The target is an OmpR/PhoB-type domain-containing protein from Phytohabitans.

Target sequence: MLRWLDREVELTRLEHDFLHRLLDAPGQVLTYERLHLEVWGNQHLGRGSDIHSVVRRVRRKLAEVQAAATIHAVRGVGFRLTAA

Starting nanobody, numbered sequentially along the chain: QVQLQESGGGLVQAGSSLRLACAATGSISSIGIMGWYRQAPGKQRGMVAIITSGGRINYADSVKGRFTISRDNAKNTVYLQMNSLKPEDTATYYCHASKHPYFILEGSGFEYWGQGTQVTVSS

All structures and binding effects described here are predicted by computation rather than measured.

In the first trial, replacing the binder's S with R at position 108, in CDR3, leaves predicted affinity about the same. S108 lies against target H20 and hydrogen-bonds to it through the backbone, whereas R108 finds no stable partner. That contact appears dispensable, and the starting design remains the incumbent, the best design so far.

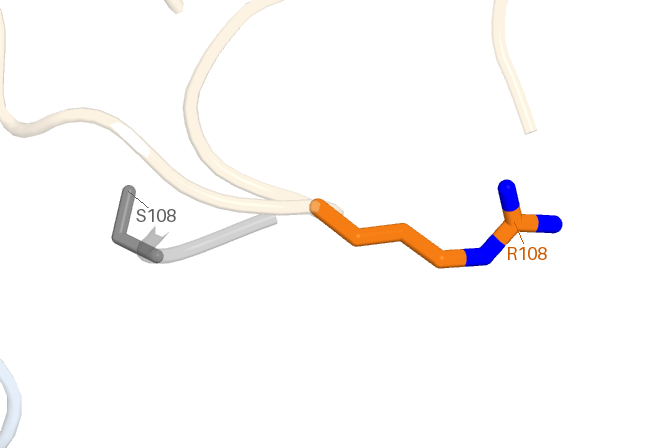
S to R at position 108, with the old binder overlaid on the new pose and no target residue near enough to draw; close-ups show old side chains in gray, new ones in orange and target residues in blue. These views use one predicted model apiece and draw its polar contacts as dashes; some don't hold up in repeat predictions, and the text doesn't count them.

The predicted outcome of R to M at position 56, in CDR2, is no real change in binding. R56 only grazes target W4, L5 and A68, while M56 settles against W4. Methionine suits an aromatic neighbor, but the contact brings no clear benefit and is not kept.

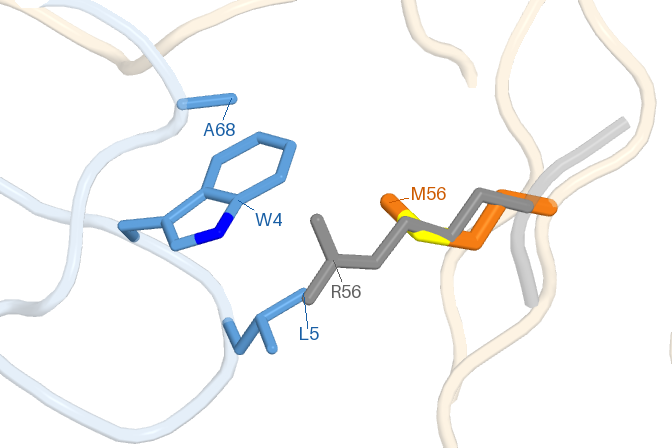
R to M at position 56, with target W4, L5 and A68.

Trial 3 modifies CDR3 through L to N at position 105, and predicted affinity falls sharply. L105 nestles against H16, L19, H20 and L23 on a target helix. The variant cannot be placed reliably on the target, probably because a small polar amide is a poor substitute for leucine on this largely nonpolar surface.

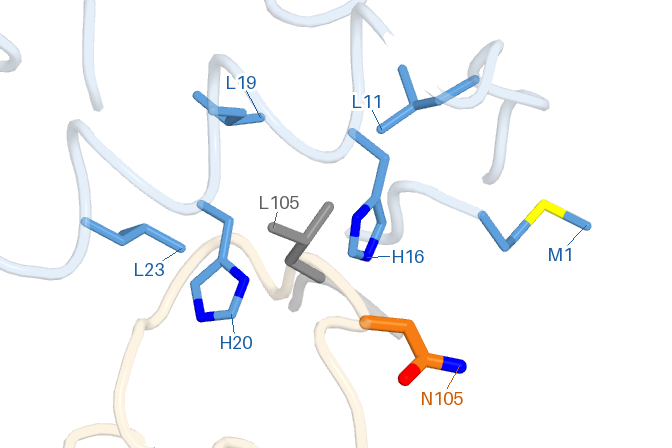
L to N at position 105, overlaid on the earlier pose, with target H16, L19, H20 and L23.

Together, Y to K at position 102 and E to D at position 106 greatly decrease predicted affinity. In the incumbent, Y102 covers target A68, A69 and A83, while E106 forms a salt bridge with target R3 and backbone hydrogen bonds to M1 and H16. The variant yields no dependable model of the complex. Losing the ring or shortening the acid's reach could each be responsible.

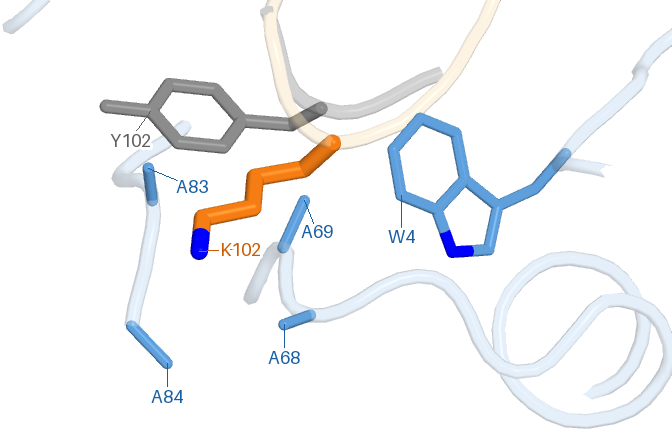
Y to K at position 102, with target A68, A69 and A83.

The outcome of F to E at position 110 is little change in predicted binding. F110, in CDR3, rests on target H20, L23 and D24. Glutamate gives up this packing and brings a like charge near D24, so the contacts do not explain why it is tolerated. The incumbent stands.

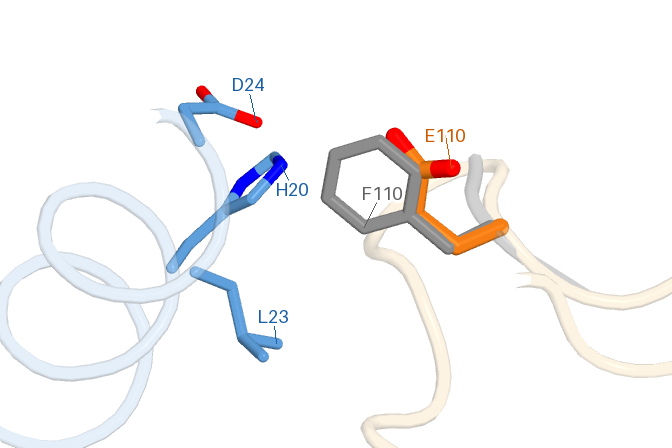
F to E at position 110, with target H20, L23 and D24.

Trial 6 alters CDR2 through N to F at position 58, and predicted affinity rises. N58 touches target L5, whereas F58 reaches both W4 and L5, and the binder's framework M47 also comes to rest on L5. An aromatic ring plausibly covers these hydrophobic residues better than an amide does. This variant becomes the incumbent.

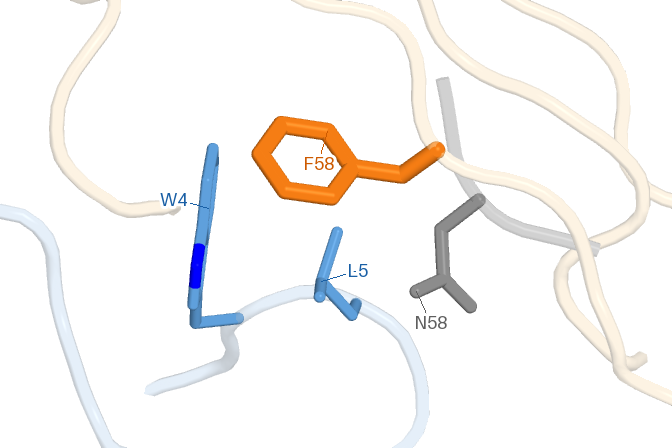
N to F at position 58, with target W4 and L5.

Within the binder, F to I at position 103 and F to V at position 110 together decrease predicted affinity. F103, in CDR3, sits among target L2, L19, L23, L62, A67, A69 and L81. Isoleucine no longer reaches A69 or L81, V110 loses steady touch with the target, and the backbone bond from binder Y102 to target A68 disappears. Since position 110 tolerated glutamate, an underfilled pocket at 103 is the likelier cause, though the pair leaves this unproven.

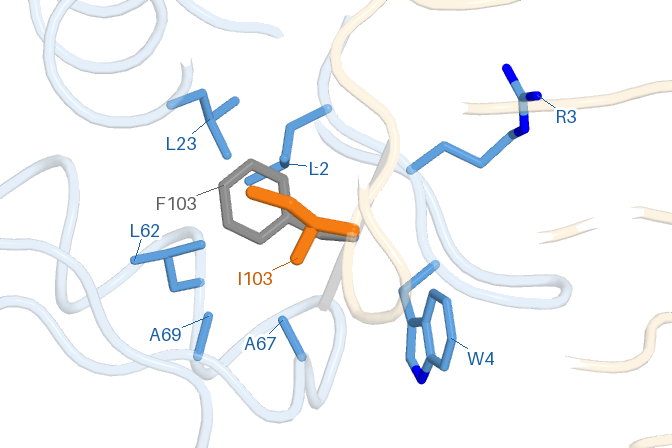
F to I at position 103, with target L2, L23, L62, A67 and A69.

The expected outcome of I to V at position 104 with E to G at position 111 is a loss of binding. V104 preserves isoleucine's packing and backbone hydrogen bond with target R3. Glycine, however, removes the salt bridge from E111 to R3, and binder H96 loses its hydrogen bond to the same arginine. Weaker polar support for R3 may explain the loss.

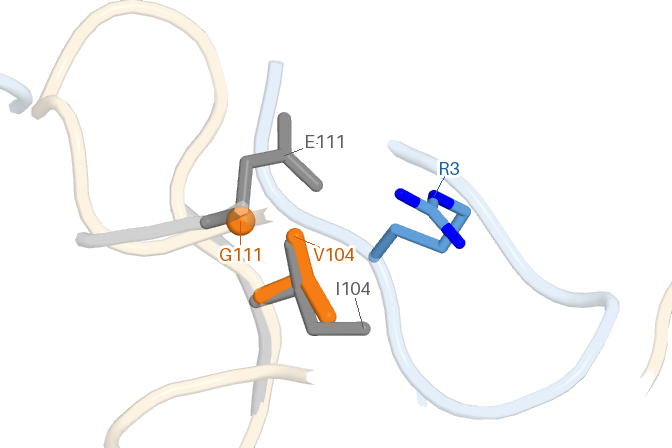
I to V at position 104 and E to G at position 111, with target R3.

Trial 9 modifies CDR3 through H to R at position 100, and modelled affinity rises. H100 simply touches target L23. The longer arginine retains that contact, extends to P26 and hydrogen-bonds to the L23 backbone. These additions seem to outweigh the loss of packing by binder I50 and F58 on target W4, and R100 joins the incumbent.

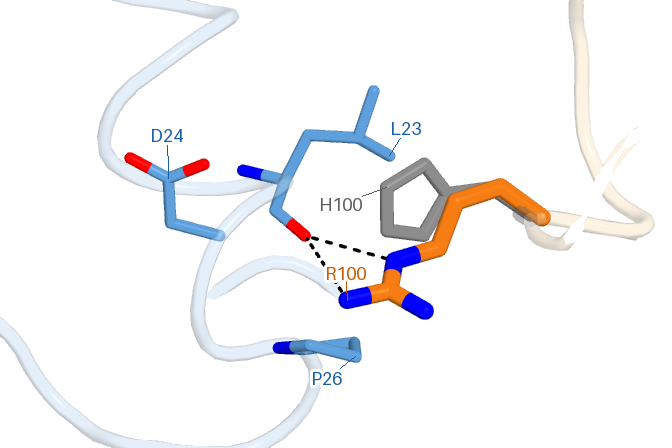
H to R at position 100, with target L23, D24 and P26.

Combining I to L at position 33, in CDR1, with F to Y at position 110 increases predicted affinity. L33 lies against target W4 as isoleucine did. Y110 keeps a ring on target L23 and gains a hydrogen bond to D24, an apt role for its hydroxyl. That bond is a plausible source of the gain, but neither replacement is tested alone. Both are carried forward.

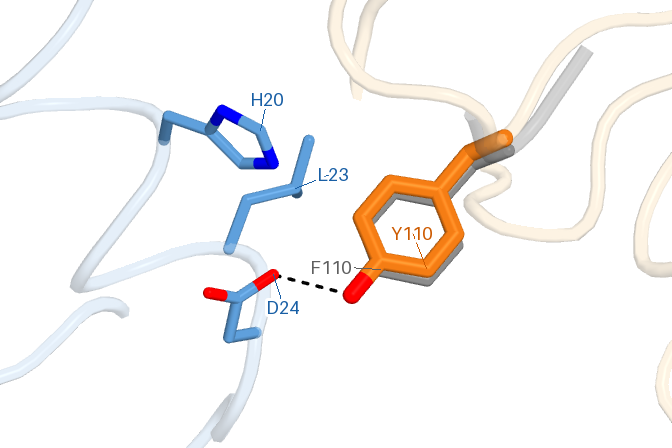
F to Y at position 110, with target H20, L23 and D24.

The outcome of F to Y at position 103 is a large loss of predicted binding. Tyrosine still touches target L23, A67 and A69 but loses L2, L19, L62 and L81, and binder Y102 loses its backbone bond to target A68. Here the hydroxyl meets a leucine-lined pocket, where the cost of burying a polar group probably keeps the ring from seating fully.

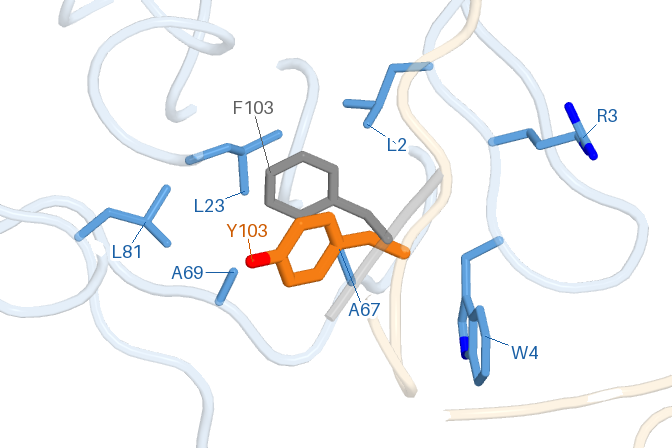
F to Y at position 103, with target L2, L23, A67, A69 and L81.

Trial 12 introduces F to L at position 58 and S to G at position 108, and expected affinity drops steeply. L58 still touches target L5 and adds D6, while G108 keeps the backbone bond to target H20 but no longer packs against it. Binder M47 leaves target L5, and binder Y37 loses its hydrogen bond to target R3. Poorer framework contact or a more flexible CDR3 might contribute, but the two replacements cannot be separated.

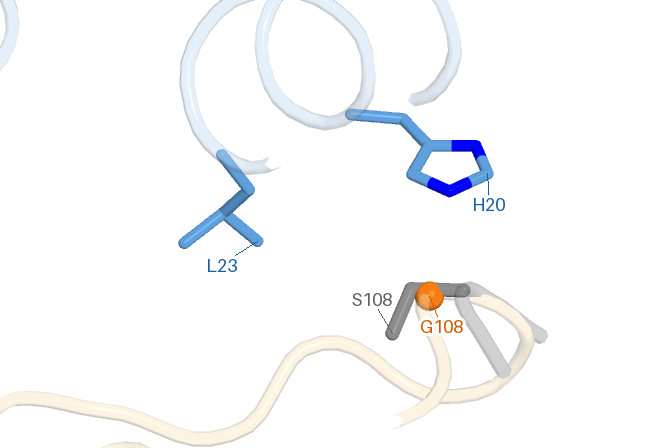
S to G at position 108, with target H20 and L23.

Within the binder, L to R at position 105 greatly decreases predicted affinity. Leucine's fit against target H16, L19, H20 and L23 gives way to a complex with no reliable orientation. A long, charged side chain seems no better suited to this surface than asparagine.

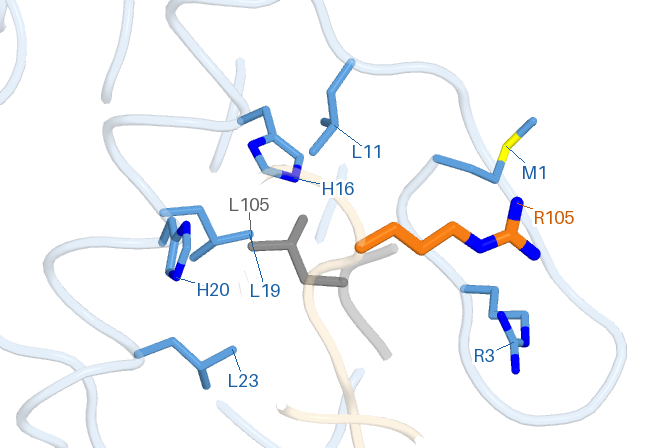
L to R at position 105, overlaid on the earlier pose, with target H16, L19, H20 and L23.

The predicted outcome of Y to G at position 102 with Y to F at position 110 is a major loss of binding. G102 retains the backbone bond to target A68 but forfeits tyrosine's packing on L23, P26 and A69. F110 still touches target L23 and D24, without the hydrogen bond. Earlier incumbents carried F110, so the missing ring at 102 is the stronger suspect.

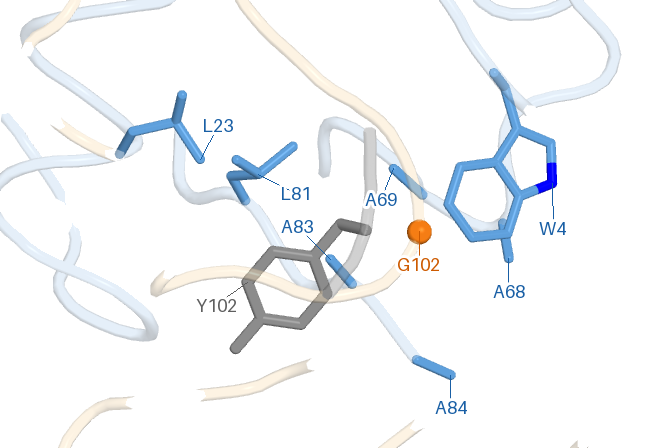
Y to G at position 102, with target L23, A68, A69 and A83.

Trial 15 modifies the binder through L to H at position 105, and computed affinity falls sharply. No convincing bound arrangement emerges. Histidine offers bulk, but its flat, polar ring presumably cannot reproduce leucine's fit beside target L19 and L23.

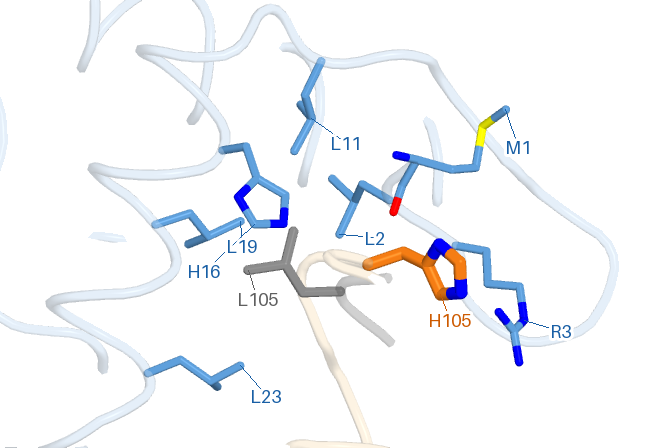
L to H at position 105, overlaid on the earlier pose, with target H16, L19 and L23.

Together, I to F at position 50, in CDR2, and L to P at position 105 greatly decrease predicted affinity. F50 rests on target L5 as isoleucine did, but P105 only brushes target M1, H16 and H20, leaving L19 and L23. The bonds from binder H96 to target R3 and from binder Y102 to target A68 also disappear. The other results at 105 point toward proline, although F50 may contribute.

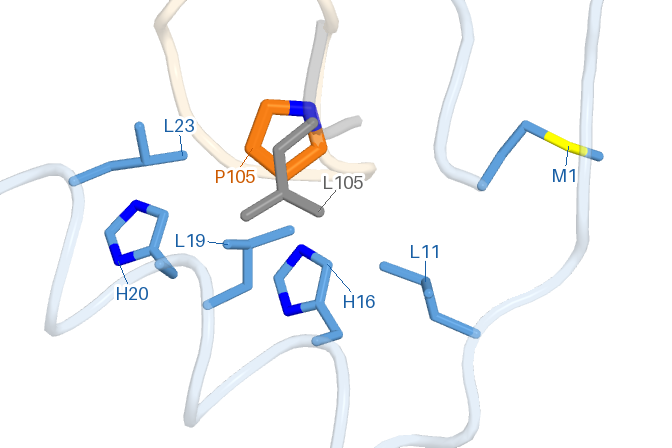
L to P at position 105, with target M1, H16, L19, H20 and L23.

The outcome of I to P at position 104 is a large loss of predicted binding. I104 pairs its backbone with that of target R3, as valine also could. Proline has no amide hydrogen and restricts the backbone, which probably disrupts this pairing and may explain why no trustworthy complex is obtained.

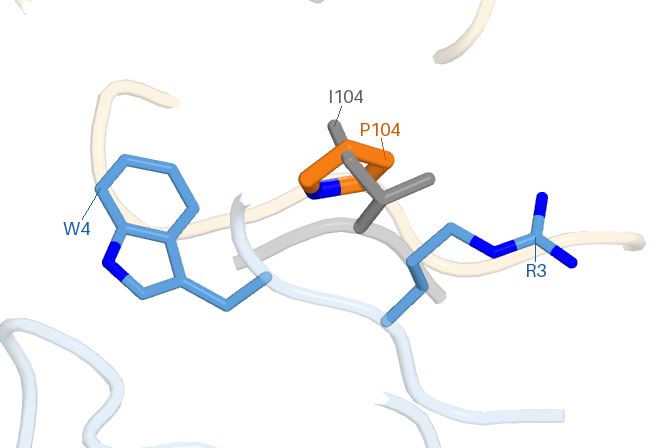
I to P at position 104, with target R3 and W4.

The best design overall comes from trial 10 and carries I to L at position 33, N to F at 58, H to R at 100 and F to Y at 110. It is predicted to bind far better than the starting nanobody, with a confidently modelled interface.

Final sequence: QVQLQESGGGLVQAGSSLRLACAATGSISSIGLMGWYRQAPGKQRGMVAIITSGGRIFYADSVKGRFTISRDNAKNTVYLQMNSLKPEDTATYYCHASKRPYFILEGSGYEYWGQGTQVTVSS

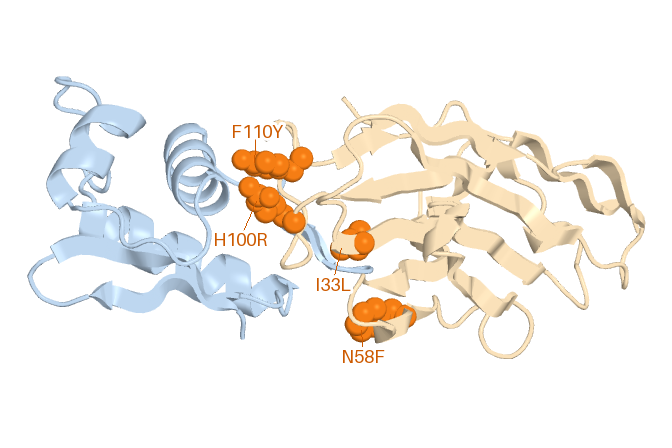
The final complex, with the target in pale blue, the binder in pale orange and side chains that differ from the start as orange spheres.

Against this target, the predictions favor a hydrophobic CDR3 core: F103 in the leucine-lined pocket, L105 against the helix bearing target L19 and L23, and probably a ring at 102. They also favor backbone pairing between position 104 and target R3, with binder Y37, H96, E106 and E111 supplying polar partners for that arginine.

Around this core, the preferred binder residues are F58 over target L5, R100 reaching the backbone of target L23, and the combination of L33 on target W4 with Y110 bonded to target D24. Positions 56 and 108 tolerate methionine and arginine, respectively, without benefit. The predictions argue against a hydroxyl at 103, polar or charged side chains at 105, and proline at 104. Less certainly, since these come from paired replacements, they disfavor proline at 105, glycine at 102 or 111, and a smaller side chain at 103.